# Minibinder replacements against an Acidilobus PD(D/E)XK protein

The target is the PD(D/E)XK endonuclease domain-containing protein from Acidilobus sp. 7A.

Target sequence: MEMTAARLATEYLVKMGYSVVMKYRRGPGPYDMVVSKDCERYTVEVKGRRVPKGRWDERLCMSISFTENEVQYLDSRRYRHIICIVYIGDEGQREVNCVTPDEFEKRWKRVHDVNAEREGRHVFRSRGCGREAVNLDE

Starting binder: VETLPFDDALDRLFDLARRGRIEEARITAFANSAHERNEALGRPGEIDVDELDAFIAANIRPA

Here is the predicted structure of the unmutated complex.
């Protein structure tokens, strides 16, 4: 799962004009790789989620968890960072969302999870969860 | 062997790239190769200072 998500994120970022500077097998920090564009370097965290057969439309309700060290990289004043959220469906569906911390906060919200909080983990869920593409006009 | 954290080396190299002193593509090629070499030598996340200095000296453009 992690290797497939990292490959998809890499392919997406290269398509968007980034160059891969480094891919870590055992990285020094809470990120998976470093990319560059226009002489700026960015750390990249890849979060992969497997979506069971028949559940693709529910992917936005799957939580995303960050460790204490990972969550600090959401501070765009301190870090040039990219979060790639990769959904991998059992029926062959693929979706890559590589976003800045500011974009992440616009599309994802922190949720309370008592067990995660006791373990120092920070849990987020897409703001699109439960918001089906059902317009009241249609 | 004197080393420094690879992220610190990258900060220096991309600062030079922003100033037009080293081509970004040269940094990318160097970083991939240097990381593998230092990891194989038991120094993950680090780079030999002499290796970094040699790369800079060989690739730096006049101001």
């Amino acid at each position: 799962m992690e290797m497939t998500a990292a490959r998809l994120a890499t392919e997406y970022l290269v398509k968007m004009g980034y160059s891969v500077v480094m891919k870590y097998r055992r990285g020094p920090g809470p990120y998976d790789m470093v990319v560059s564009k226009d002489c700026e370097r960015y750390t990249v965290e890849v979060k992969g989620r497997r979506v069971p057969k028949g559940r693709w439309d529910e992917r936005l309700c799957m939580s995303i968890s960050f460790t204490e060290n990972e969550v600090q990289y959401l501070d765009s004043r301190r870090y040039r960072h990219i979060i790639c959220i990769v959904y991998i469906g059992d029926e062959g569906q693929r979706e890559v969302n590589c976003v800045t911390p500011d974009e992440f906060e616009k599309r994802w919200k922190r949720v309370h999870d008592v067990n995660a909080e006791r373990e120092g983990r920070h849990v987020f869920r897409s703001r699109g969860c439960g918001r089906e593409a059902v317009n009241l006009d249609e | 062997v004197e080393t420094l954290p690879f992220d610190d080396a990258l900060d220096r190299l991309f600062d030079l790239a922003r100033r037009g002193r080293i081509e970004e593509a040269r940094i990318t090629a160097f970083a991939n190769s240097a990381h593998e070499r230092n990891e194989a030598l038991g120094r993950p996340g680090e780079i030999d200072v002499d290796e970094l200095d040699a790369f800079i000296a060989a690739n730096i453009r006049p101001a």

Every structure and every change in binding described here is computed, not measured.

## A31Y

A31, on binder helix 2, only grazes target V21 and M22. Carrying A31Y, the binder is predicted to interact more weakly than the starting design, which remains the reference (the best design so far). The variant has no reliable pose, perhaps because a tyrosine ring needs more room than the site offers.

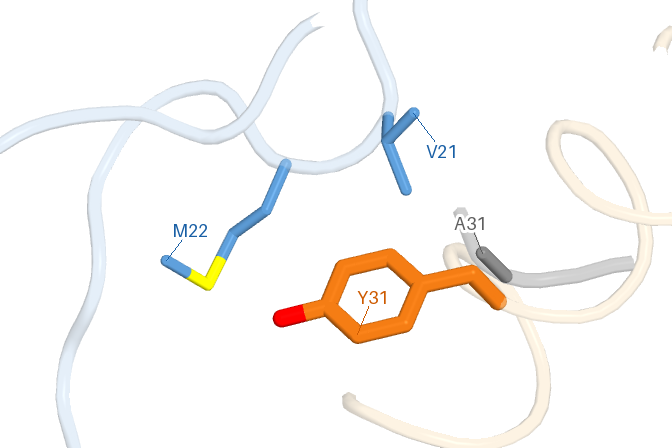
A31Y beside target V21 and M22, with the old side chain gray, the new one orange and target residues blue. In every panel, a dashed line is a polar contact in that particular model; the discussion ignores those that don't recur across predictions.

## E24R

E24, on binder helix 2, hydrogen-bonds to target S36 and the backbone of C39. E24R presumably makes the binder superior to the reference, and this design takes over that role.

Arginine keeps the S36 bond in a shifted pose. Binder F6 moves from target M22 to P28, and binder L10 leaves target V21. Binder D7 trades a hydrogen bond to target Y24 for one to Y73 and settles against target Y31. The gain may come from this wider rearrangement.

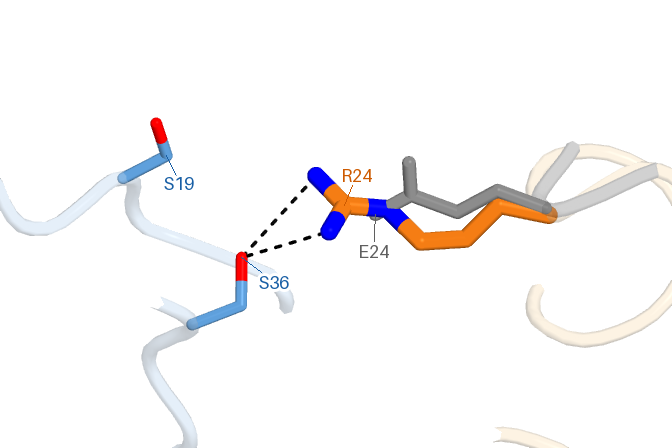
E24R near target S19 and S36, with the old binder laid onto the new pose.

## H35F

H35, on binder helix 2, lies against target Y24, G27 and P28 and hydrogen-bonds to the R26 backbone. If H35F is tested, it should come out far behind the reference. Its placement is uncertain, possibly because phenylalanine supplies a ring but no hydrogen bond.

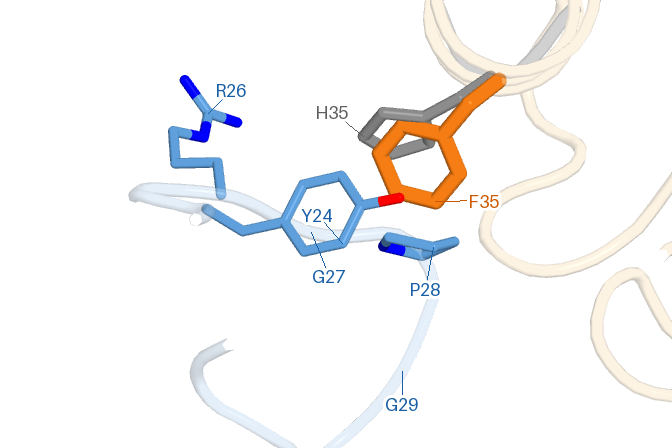
H35F laid onto the reference pose, with target Y24 and R26 to G29.

## G45D

G45, in a binder loop, brushes target P28. With G45D, the modelled interaction is much weaker than that of the reference. No clear binding mode emerges. Aspartate may crowd the proline or restrict a loop that needs glycine's flexibility.

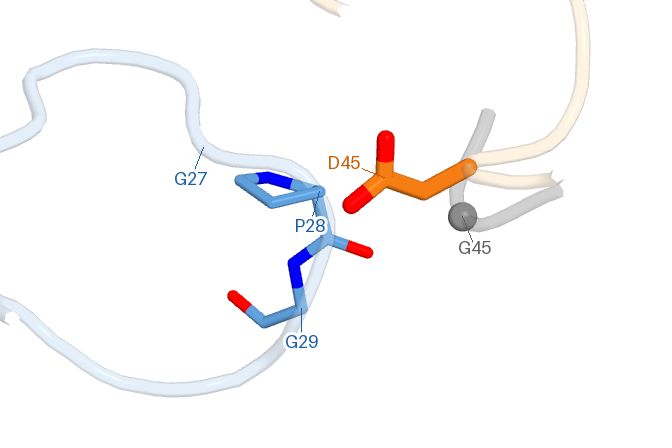
G45D laid onto the reference pose, with target G27, P28 and G29.

## T28I+G45D+A54R

Binder T28 (helix 2) lightly touches target V21 and M22, binder G45 skims target P28, and binder A54 (helix 3) has no lasting contact. These replacements presumably make the binder far inferior to the reference. The pose is unresolved. G45D was damaging alone and could explain the loss, so little is learned about the other two.

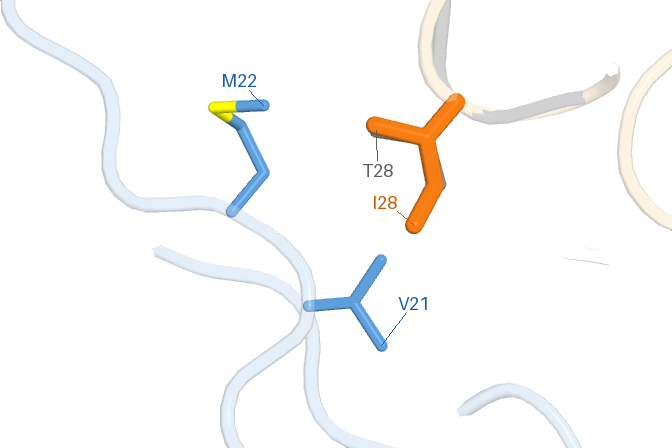
T28I laid onto the reference pose, with target V21 and M22.

## D7K+F14W+N32M

On binder helix 1, D7 hydrogen-bonds to target Y31 and Y73 and forms a salt bridge with R41, while F14 rests on target V21 and R41. Binder N32, on helix 2, meets target M22. This design should fall far behind the reference. It finds no dependable pose. Repulsion between lysine and target R41 is plausible, but cannot be separated from the other changes.

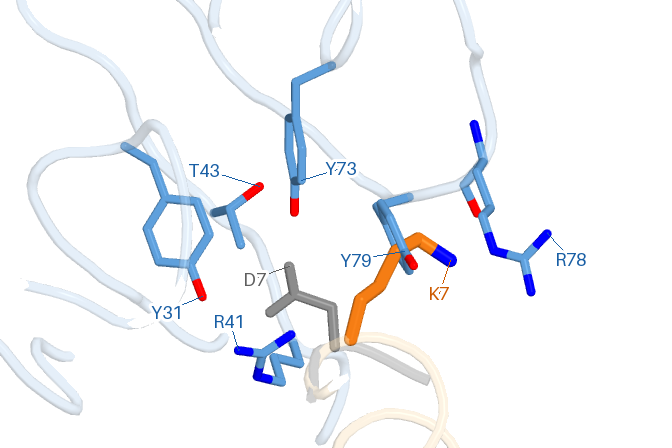
D7K laid onto the reference pose, with target residues including Y31, R41 and Y73.

## H35V

Binder H35 sits against target Y24 and the following loop, bonded to the R26 backbone. Carrying H35V, the binder forms a far weaker predicted interaction than the reference. Its contacts cannot be assigned. An aromatic and a small branched replacement both fare badly, suggesting that histidine's polar ring matters.

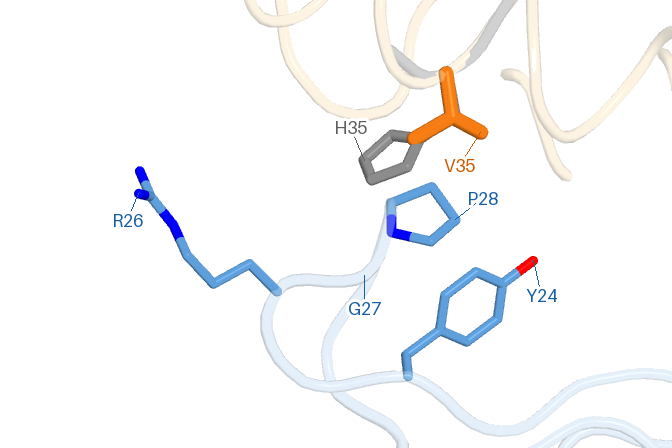
H35V laid onto the reference pose, with target Y24, R26, G27 and P28.

## R24H

Binder R24 hydrogen-bonds to S36 on a target strand. In terms of binding, R24H presumably leaves the design far inferior to the reference. Histidine loses that bond and only grazes target C39, probably lacking the reach or flexibility to meet the serine.

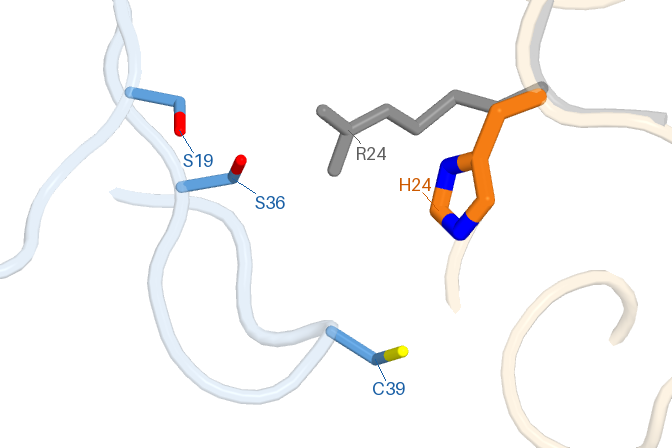
R24H with target S19, S36 and C39.

## N32L

Binder N32 leans on target M22. If tested, N32L should trail the reference by a wide margin. No trustworthy pose results. Leucine would ordinarily suit a methionine neighbor, so this contact does not explain the loss.

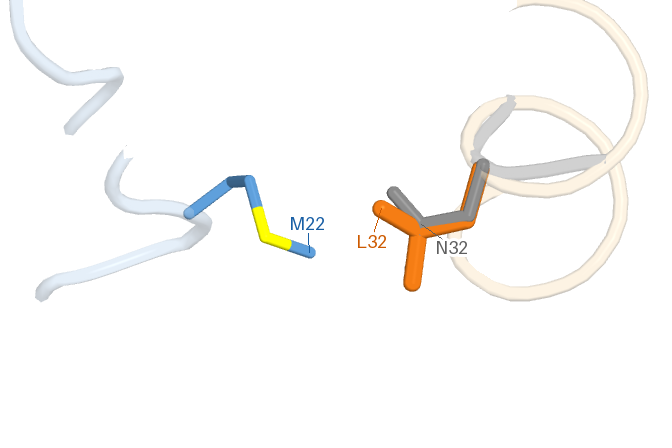
N32L laid onto the reference pose, with target M22.

## D11N

D11, on binder helix 1, forms a salt bridge with target R41. With D11N, the computed interaction is much weaker than that of the reference. The binder's position becomes doubtful. Asparagine is similar in size but neutral, which points to charge as the important feature.

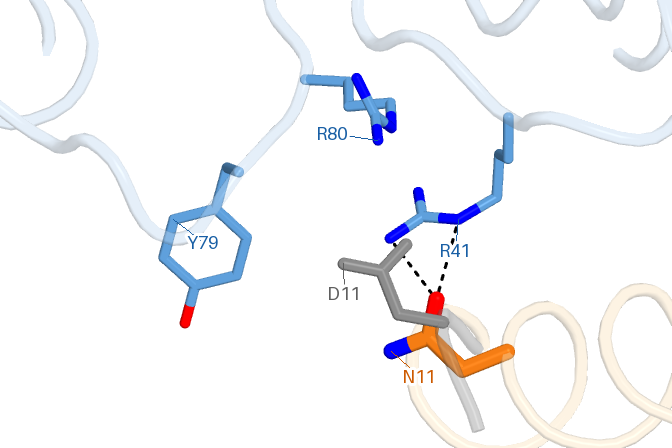
D11N with target R41, Y79 and R80.

## D8I

D8, on binder helix 1, forms a salt bridge with target R78 and hydrogen-bonds to Y79. D8I presumably makes the binder far inferior to the reference. It has no well-defined pose, likely because isoleucine can make neither polar interaction.

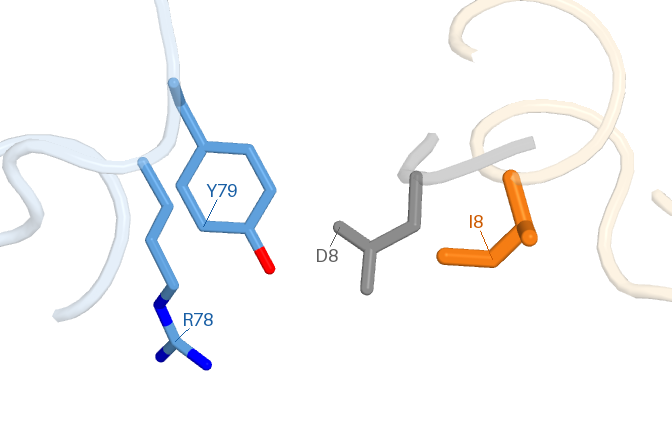
D8I with target R78 and Y79.

## D8N

Here an amide replaces the binder carboxylate that engages target R78 and Y79. D8N should come out far behind the reference. The pose is again uncertain. Since asparagine can still hydrogen-bond, the negative charge appears to be what counts.

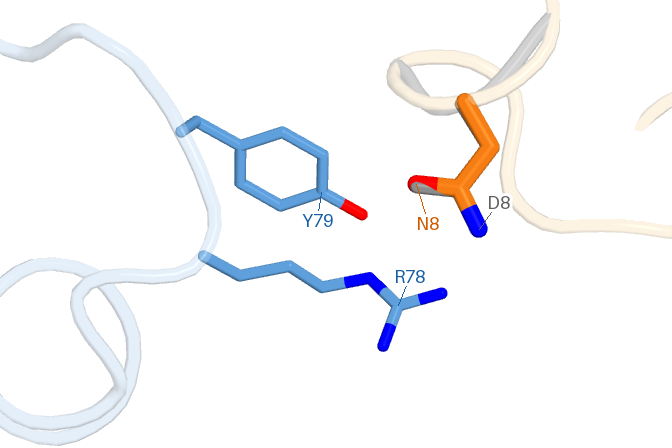
D8N laid onto the reference pose, with target R78 and Y79.

## F6M+R24E+T28I

Binder F6 (helix 1) rests on target P28, binder R24 bonds to target S36, and binder T28 skims target V21 and M22. Carrying all three replacements, the binder forms a stronger predicted interaction and becomes the reference.

The pose shifts. Binder M6 and L10 meet target M22, binder I28 sits on target V21, and binder F14 gains target S36 and C39. The restored E24 bonds to target S36 and the C39 backbone, while binder D7 leaves target Y73. Better hydrophobic coverage of the target strand may explain the gain, although no single replacement can be credited.

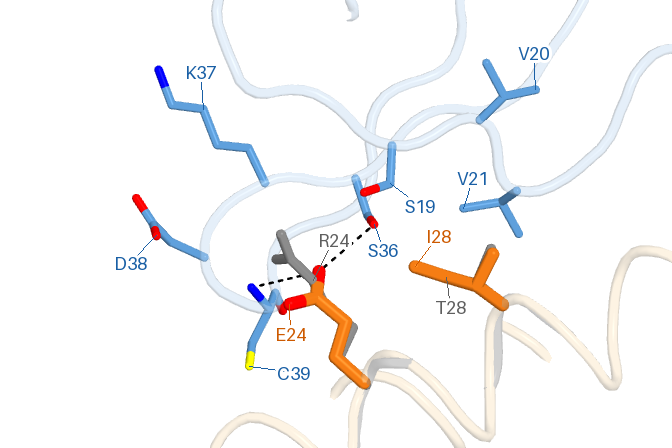
R24E and T28I near target V21, S36 and C39, with the old binder laid onto the new pose.

## E24K+I28N+H35Y

Binder E24 bonds to target S36 and C39, and binder I28 covers target V21. Binder H35 now lies on target M22 and Y24 and hydrogen-bonds to the K23 backbone. This combination is presumably far inferior to the reference. It cannot be placed reliably. Charge reversal, lost hydrophobic contact and a bulkier ring could each contribute.

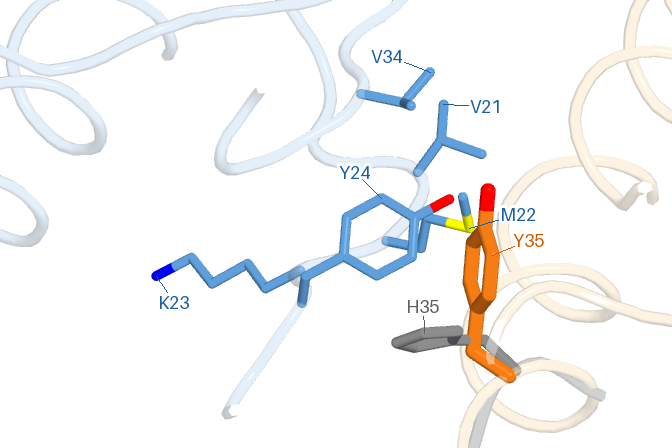
H35Y laid onto the reference pose, with target V21 to Y24 and V34.

## L10Y+F14V+E39W

Binder L10 contacts target M22, V34 and R41, and binder F14 contacts target S36, C39 and R41. E39, on binder helix 2, forms a salt bridge with target R25. If tested, this design should finish far behind the reference. No settled pose appears, perhaps because it reshapes two central hydrophobic side chains while removing a charge pair.

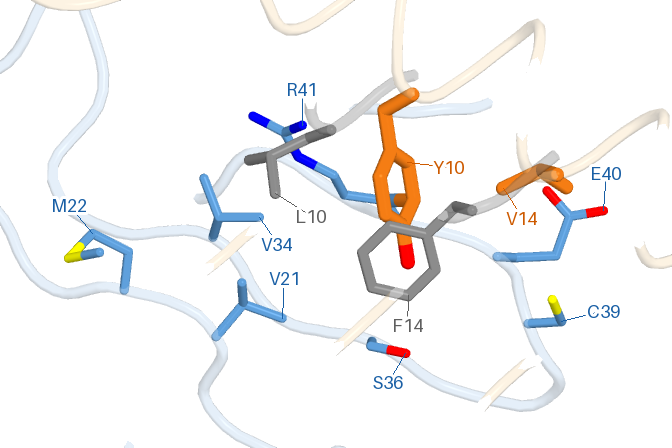
L10Y and F14V with target residues including M22, V34, C39 and R41.

## F14Y+H35S+E39I

Binder F14 lies against target S36, C39 and R41, binder H35 spans target M22 to Y24, and binder E39 pairs with target R25. With these replacements, the expected interaction is weaker than that of the reference.

Tyrosine keeps the packing and adds a hydrogen bond to target S36, but serine retains only target M22 and isoleucine has no stable partner. The losses on helix 2 probably outweigh the added bond.

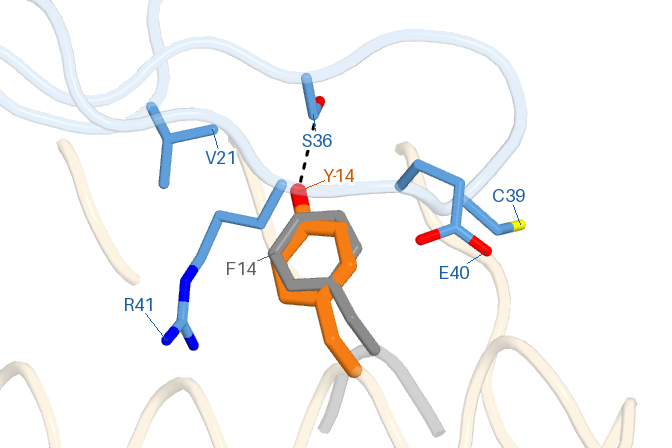
F14Y with target V21, S36, C39, E40 and R41.

## I28L

Binder I28 rests against target V21. I28L presumably makes the binder inferior to the reference. Leucine reaches both target S19 and V21, but binder L10 loses target M22 and binder H35 loses its bond to the target K23 backbone. The different branching may disturb how the helices sit.

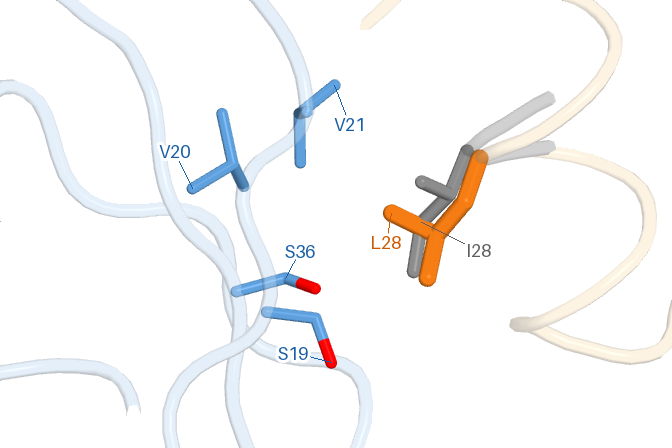
I28L with target S19, V20, V21 and S36.

## M6A

Binder M6 touches target M22. If M6A is tested, it should come out ahead of the reference, and the replacement is kept. Alanine still meets target M22. Binder L10 gains target V21, binder H35 packs against target K23, and binder I28 moves from target V21 to S19. The smaller side chain may let its neighbors settle more closely.

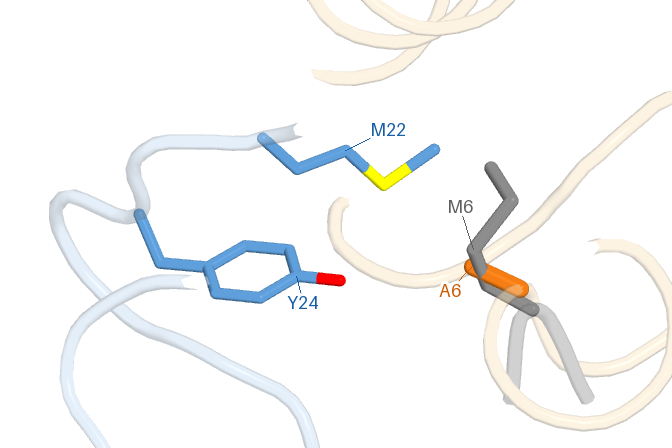
M6A with target M22 and Y24.

## F6A+T28I

The best design overall differs from the start by F6A+T28I, with position 24 back at glutamate. It is predicted to bind far better than the start, through a confidently modelled interface.

Final binder: VETLPADDALDRLFDLARRGRIEEARIIAFANSAHERNEALGRPGEIDVDELDAFIAANIRPA

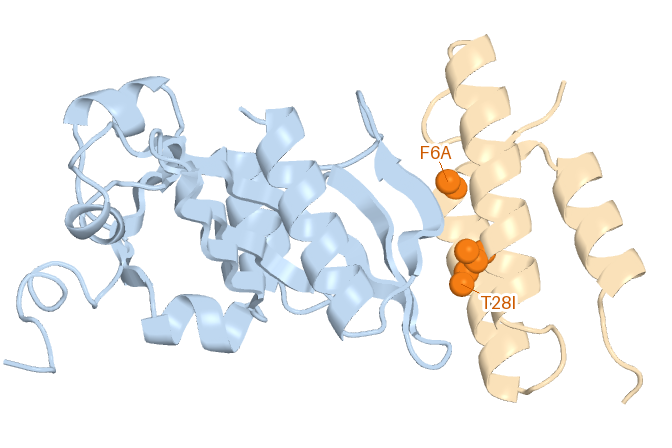
The final complex, with the target pale blue, the binder pale orange and the F6A and T28I side chains as orange spheres.

The predictions favor a closely fitted hydrophobic face over the target strand from S19 to M22, formed by binder A6, L10, F14, I28 and A31. Small side chains do best at positions 6 and 31, and isoleucine is preferred to leucine at 28.

Around that face, they favor acidic binder residues: D7 and D11 for target R41, and E39 for target R25. Binder R18 pairs with target E40, and binder position 24 appears to need a hydrogen bond to target S36, which glutamate or arginine can supply. Binder N32 and H35 add hydrogen bonds to the target backbone at V20, V21 and K23.

In the binder, the predictions argue against hydrophobic replacements for N32 or H35, tyrosine at 31 and aspartate at 45. They also disfavor neutralizing D11 or D8, although D8 contacts the target only in an earlier pose.